The target is a DUF721 domain-containing protein from Acidobacteriaceae.

Target sequence: MQNMRDILRGSLGRSLRELPDEDRLAAAWPVACGAALAGHGEVLHLDAERVLHVRVAGSEWMKQFLHMRSALANDLARIAAVRFNGIHFEEREVCGHGLARHPQNPRRSKR

Starting minibinder: MNAESEEEELELEFFIRLLVRRIMREAPDASIEEIVELIAEVVREEFGVDIDEDLRRRVRRVIDAELRRYARRHSQ

A model of the two together, with the target as the first chain:
Amino acid sequence: MQNMRDILRGSLGRSLRELPDEDRLAAAWPVACGAALAGHGEVLHLDAERVLHVRVAGSEWMKQFLHMRSALANDLARIAAVRFNGIHFEEREVCGHGLARHPQNPRRSKR
Amino acid sequence: MNAESEEEELELEFFIRLLVRRIMREAPDASIEEIVELIAEVVREEFGVDIDEDLRRRVRRVIDAELRRYARRHSQ
Repeated sequence: MQNMRDILRGSLGRSLRELPDEDRLAAAWPVACGAALAGHGEVLHLDAERVLHVRVAGSEWMKQFLHMRSALANDLARIAAVRFNGIHFEEREVCGHGLARHPQNPRRSKR
Repeated sequence: MNAESEEEELELEFFIRLLVRRIMREAPDASIEEIVELIAEVVREEFGVDIDEDLRRRVRRVIDAELRRYARRHSQ
């Protein structure tokens, strides 16, 4: 209980002066999108090329976010006070440890 | 409403959301009431506002939104 308060107070000291760009962009995401859209996209990380990676919940939402990409990038930069090189939207690309092969069902061809 | 007041409101909303996300990651065992009171205290110190029921309600609304986002991610 008190350990949590001490940890949070230490974090606040850093928050008042220096916040990581990635954390600032993630917190700005709902403010830029609005509540209705924010839940359909998730900020994953800011890469070394300073491109923000956002996972999108499905192909319909992908179309919506792509249509708004420039406006969202501008709003995020303004709200978070962070310069970055744009947004890359991706749809559920991460599947555990990156397995490419599917378990095949070899029994379907038995007859 | 003027541009300065609108910018202060956006800055406050952004700050609350940043704190909520950080606390939920770092202290998952904290109760919602503990989180609300801690954030309210931090906001008072940073923005000079009084801790009142409007602030607490605002913080709780952000926590609620984050919990719903978390639940959606794990239900898909």

Every structure and every effect on binding described here is computed rather than measured.

Problem: What happens with R73Y, which trades a positive charge in the binder's third helix for an aromatic ring?

Solution: Predicted binding is essentially unchanged. Neither version can be placed on the target with confidence, so there are no reliable contacts to compare. The starting design remains the parent, the best design so far, on which each substitution is made.

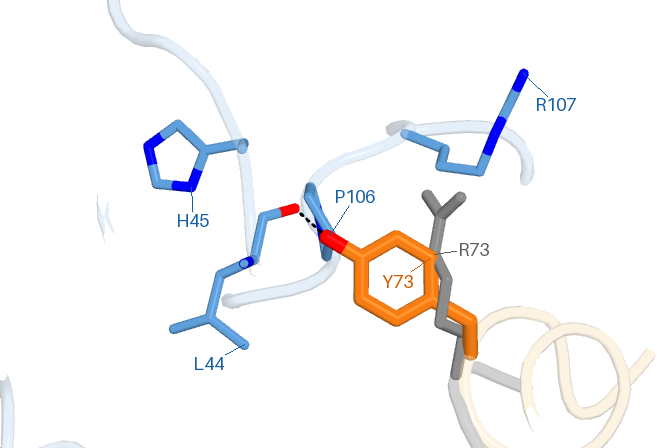
R73Y near target L44, H45, P106 and R107, with the old binder laid onto the new pose, the old side chain gray, the new one orange and target residues blue. Here and below, any dashes link polar atoms that lie close in one sampled model; the text counts only contacts that most of the models share.

Problem: Does shortening an acidic side chain in the binder's second helix, E41D, make a difference?

Solution: There is no real predicted change. Aspartate keeps the charge with less reach, and the binder's position is uncertain with either residue. The parent keeps E41.

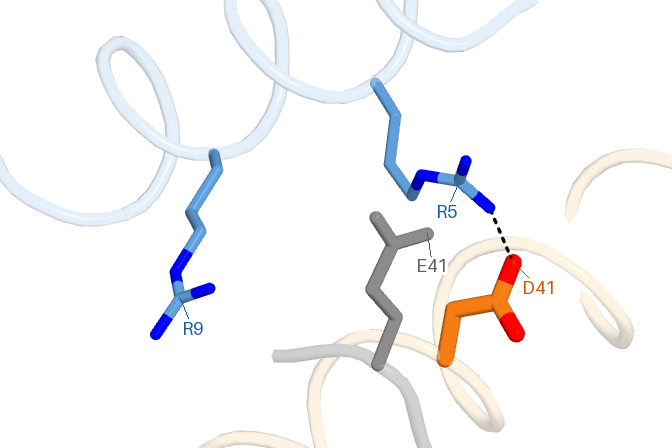
E41D on the binder, with target R5 and R9.

Problem: What about reversing a charge in the binder's third helix with R73E?

Solution: This round is neutral in the prediction. Glutamate, like arginine and tyrosine here, leaves the binder without a well-defined docking position, and it is not kept.

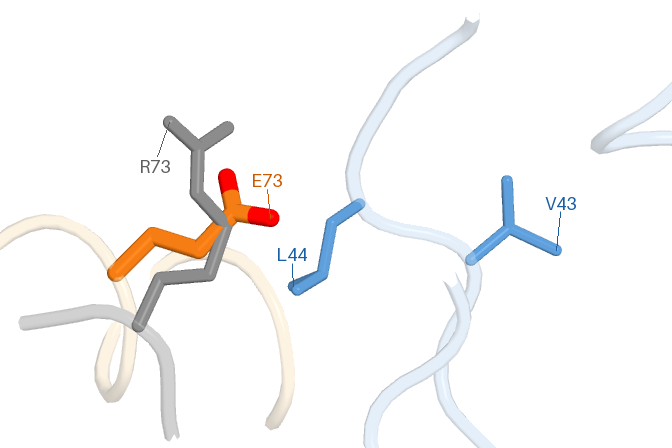
R73E near target V43 and L44, with the old binder laid onto the new pose.

Problem: How does the binder respond to F15Q, which replaces a ring in its first helix with a polar amide?

Solution: Neither a gain nor a loss is predicted, and F15 stays. Both complexes are too uncertain to show what this side chain touches.

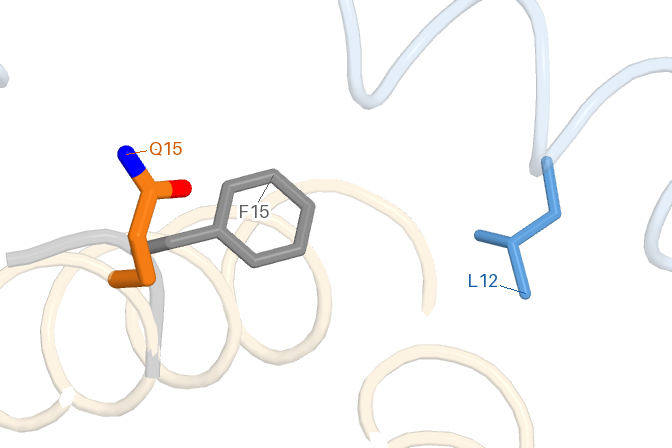
F15Q on the binder, with target L12.

Problem: What comes of E7Q, which removes a negative charge near the start of the binder's first helix?

Solution: Predicted binding holds level. The parent offers no dependable contacts for comparison, and the new glutamine finds no consistent partner on the target. The binder keeps E7.

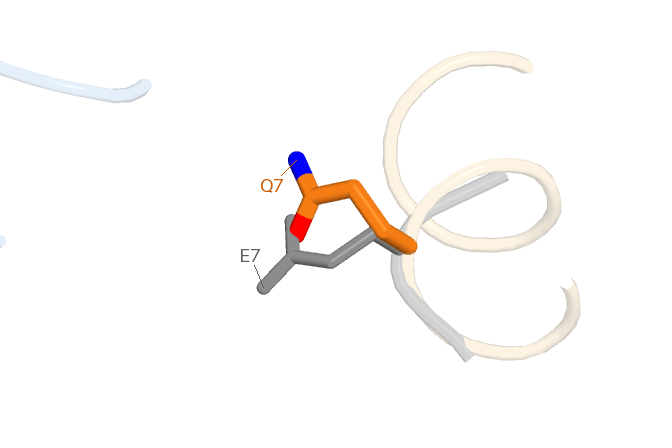
E7Q, with the old binder laid onto the new pose and no target residue close enough to draw.

Problem: At the other end of that helix, what does the charge reversal E26R do?

Solution: The prediction hardly moves. The glutamate's placement is unresolved, and the arginine only grazes target S11, perhaps too lightly to matter. The parent stands.

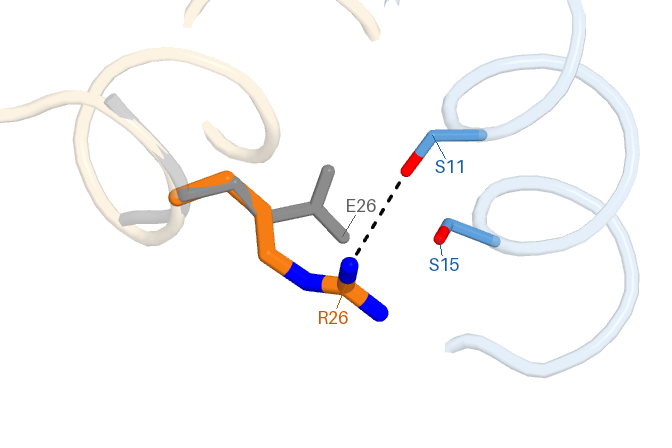
E26R near target S11 and S15, with the old binder overlaid on the new pose.

Problem: Does Q76H, which puts an imidazole ring at the binder's C-terminus, change anything?

Solution: The two designs come out about even in predicted binding. The histidine sits in the tail and makes no consistent target contact, while the glutamine cannot be located reliably. The substitution is dropped.

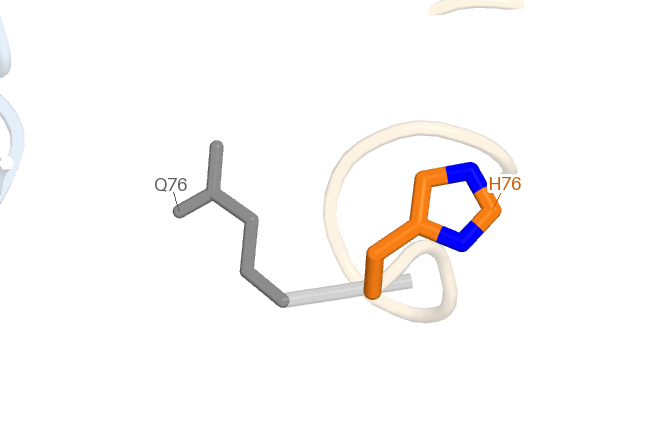
Q76H, with the old binder overlaid on the new pose and no target residue within drawing range.

Problem: What is the effect of L18F, a larger hydrophobic side chain in the binder's first helix?

Solution: It brings a predicted loss, so L18 stays. Neither design docks convincingly, which leaves no contacts to explain the result. One possibility is that a rigid, flat ring fits this position less well than a branched leucine.

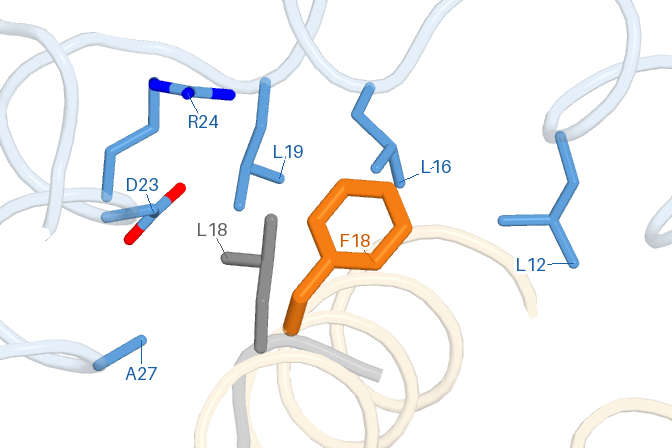
L18F on the binder, with target L12, L16, L19, D23, R24 and A27.

Problem: Back at the binder's C-terminus, how does the hydrophobic substitution Q76L fare?

Solution: Predicted binding stays about where it was. The parent's contacts are unknown, and leucine, like histidine before it, finds nothing lasting to touch on the target. This end of the chain probably lies outside the interface, and Q76 is retained.

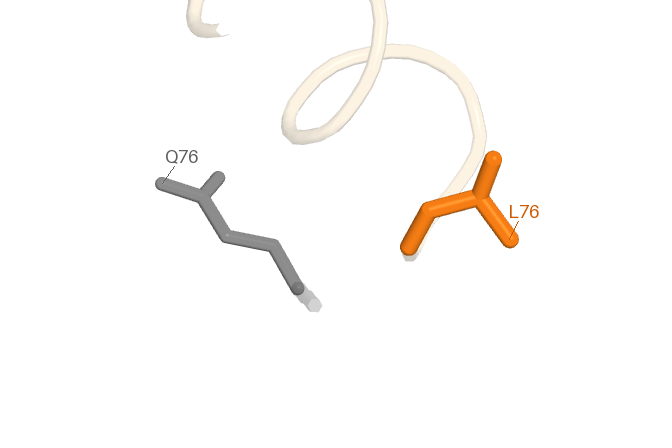
Q76L, with the old binder laid onto the new pose and no target residue near enough to show.

Problem: What if the leucine at binder position 18 becomes polar, with L18N?

Solution: A loss is predicted, and the docking of both designs is too uncertain to say why. Asparagine is branched like leucine but polar, whereas phenylalanine is hydrophobic but bulkier. Together they suggest that both shape and hydrophobicity matter at this spot in the first helix, and the parent keeps its leucine.

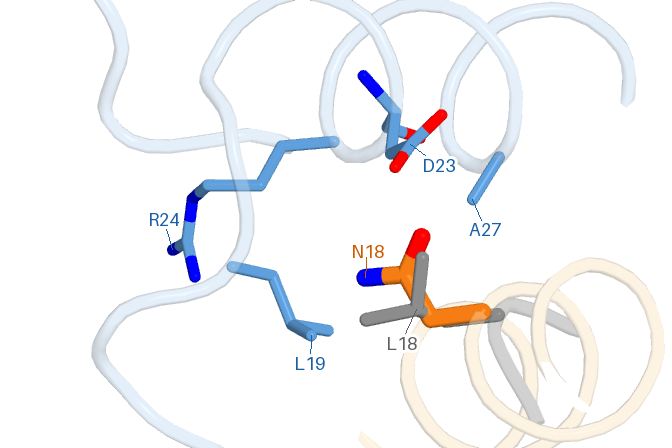
L18N on the binder, with target L19, D23, R24 and A27.

Problem: What follows from V42M, which puts a longer, more flexible hydrophobic side chain in the binder's second helix?

Solution: This round gives a predicted gain. Where the valine design has no settled place on the target, the methionine rests against target L12. Its extra length may let it reach a hydrophobic surface that valine cannot, and methionine also generally suits a helix better. The M42 design becomes the parent.

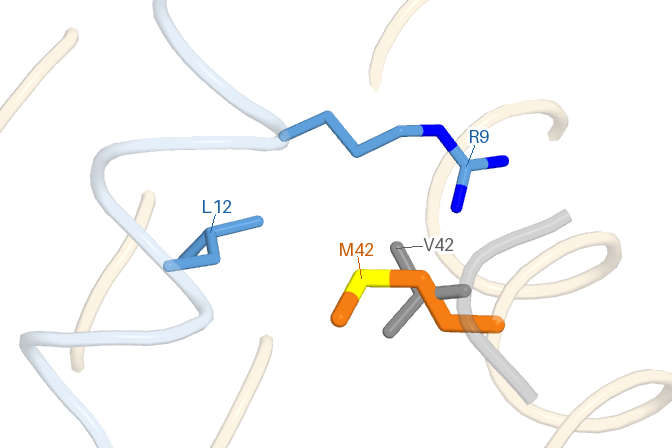
V42M on the binder, with target R9 and L12.

Problem: In the loop after the binder's first helix, what does the much larger side chain of A30F do?

Solution: It makes little difference to predicted binding. Alanine only brushes target L8, while phenylalanine lies against both M4 and L8 of the target. The added contact does not explain the flat result, though packing from a flexible loop may be worth little. The parent keeps A30.

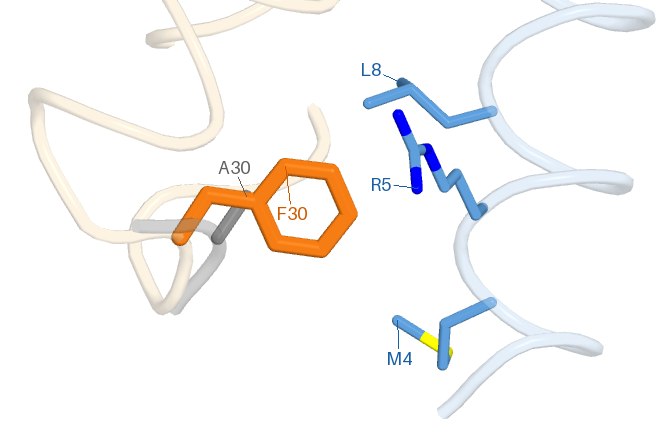
A30F on the binder, with target M4, R5 and L8.

Problem: How does F14V, a swap from an aromatic ring to a small branched side chain in the binder's first helix, turn out?

Solution: The outcome is a predicted loss. In the parent, F14 nestles among target R24, A27, A28, I79 and A80, bridging two helices. With valine, the binder can no longer be placed reliably. The small target alanines probably leave a hollow that a ring fills and valine is too short to occupy, so F14 stays.

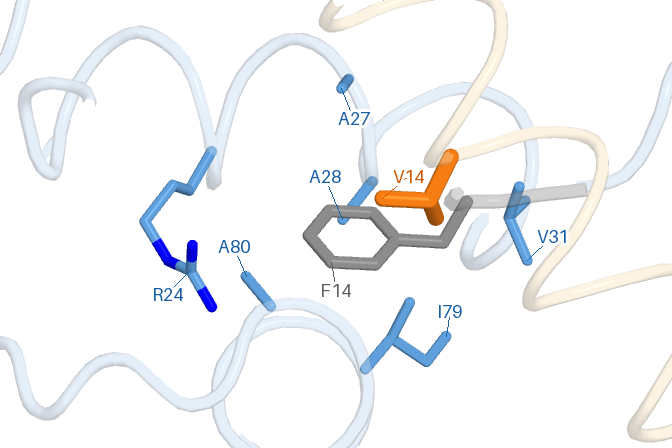
F14V on the binder, with target R24, A27, A28, V31, I79 and A80.

Problem: What happens when A65F adds a ring to the binder's third helix?

Solution: A gain is predicted. Alanine has no regular partner on the target, but phenylalanine reaches target P30 and A38. Proline and alanine offer compact nonpolar surfaces that suit an aromatic ring, so the substitution plausibly gives this helix a foothold of its own. F65 joins M42 in the parent.

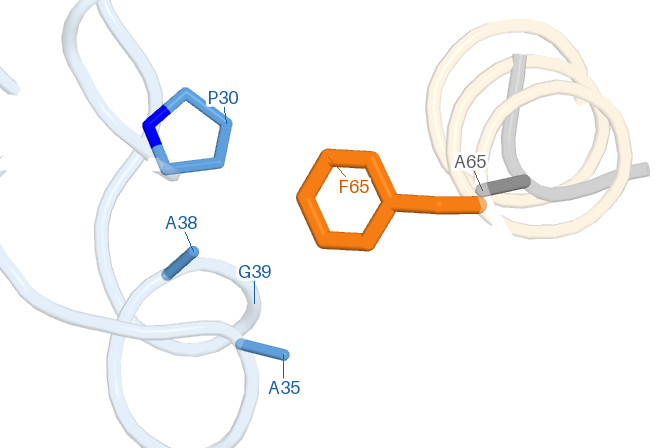
A65F on the binder, with target P30, A35, A38 and G39.

Problem: And R17H, which replaces a long, charged side chain in the binder's first helix with a compact ring?

Solution: The predicted gain is large. Arginine leans on target P30, and histidine keeps that contact while adding target A27. A shorter, mostly neutral ring may sit more comfortably on this nonpolar patch than a charge that needs water around it, though so modest a change in contacts does not fully explain the size of the effect. H17 is carried forward.

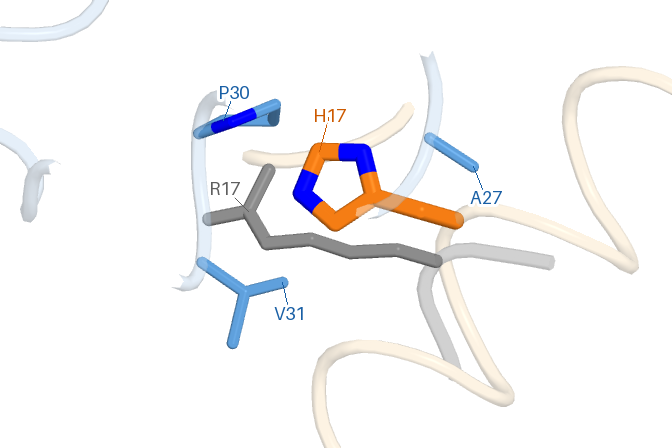
R17H on the binder, with target A27, P30 and V31.

Problem: Does trimming an acidic side chain in the binder's second helix, E37D, matter?

Solution: The prediction is much the same either way. Neither glutamate nor aspartate engages the target consistently, and the charge is preserved, so there is probably little for the interface to notice. E37 remains.

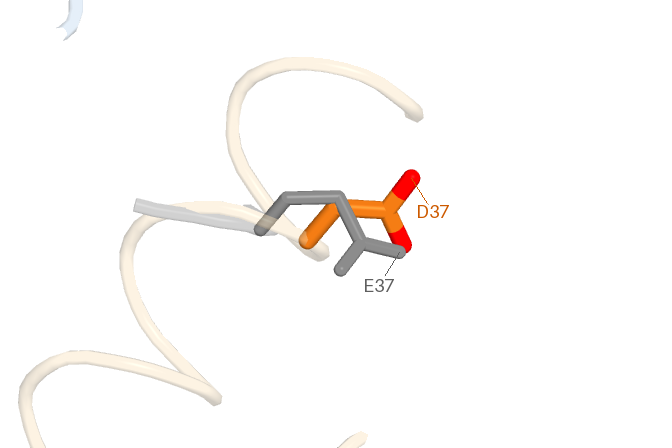
E37D on the binder, with no target residue close enough to draw.

Problem: What does R22L, an exchange of charge for a hydrophobic side chain in the binder's first helix, bring?

Solution: It yields a predicted gain. Arginine lies against target L12 and S15 and forms a hydrogen bond with the serine. Leucine gives up that bond but still touches both residues, and it adds target L16 and L19. Nearby, binder E26 picks up a hydrogen bond to target S11. This leucine-rich stretch of the target seems to prefer a hydrophobic partner, and the new bond may help offset the lost one. L22 is kept.

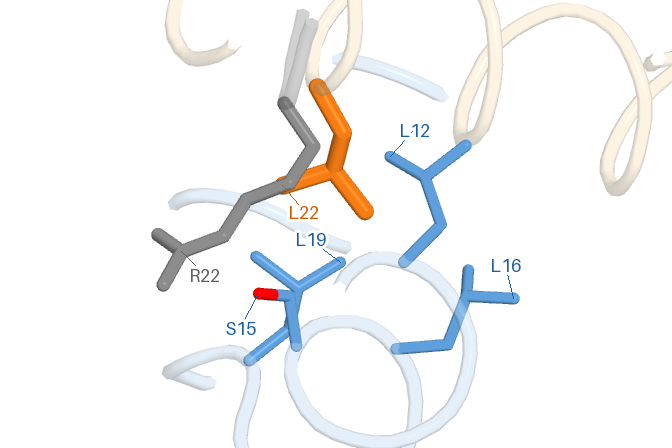
R22L on the binder, with target L12, S15, L16 and L19.

The best design overall combines V42M, A65F, R17H and R22L. It shows a large predicted gain over the start, and its interface is modelled with confidence.

Final minibinder: MNAESEEEELELEFFIHLLVRLIMREAPDASIEEIVELIAEMVREEFGVDIDEDLRRRVRRVIDFELRRYARRHSQ

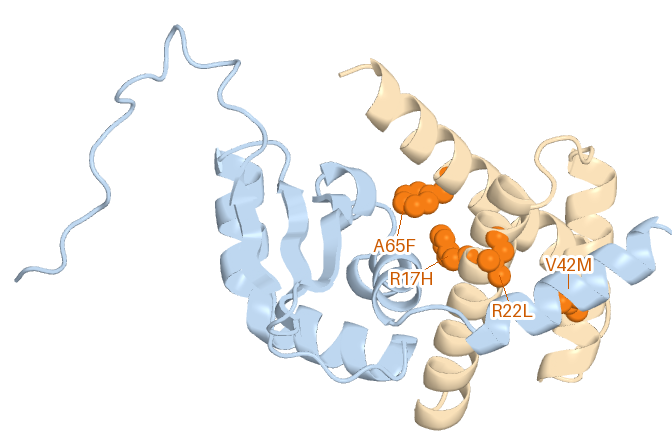
The final complex, with the target pale blue, the binder pale orange and the side chains from R17H, R22L, V42M and A65F as orange spheres.

For this target, the predictions favor a binder whose first helix lays a largely nonpolar face across the site. Binder position 14 does better with a large ring than with valine, filling the space by target A27, A28, I79 and A80. Position 17 prefers compact histidine to arginine beside target P30, and leucines at 18 and 22 suit the patch around target L16 and L19. The other two helices contribute through hydrophobic side chains with enough reach: methionine at 42 for target R9 and L12, and phenylalanine at 65 for target P30 and A38.

Polar contacts surround this core in the final model. Binder E7 forms a salt bridge with target R78, binder R25 with target D23, binder E41 with target R5 and R9, and binder R73 with target E42, while binder E26 hydrogen bonds to target S11 and S15. Their individual worth is unknown, since those that were varied were tried only on a parent with no settled position.

The predictions argue against shrinking binder F14, making L18 aromatic or polar, and leaving arginine at 17 or 22, where it faces nonpolar surface. They show no benefit from a bulky ring in the loop at 30, or from the substitutions at 37 and 76, which make no lasting contact with the target.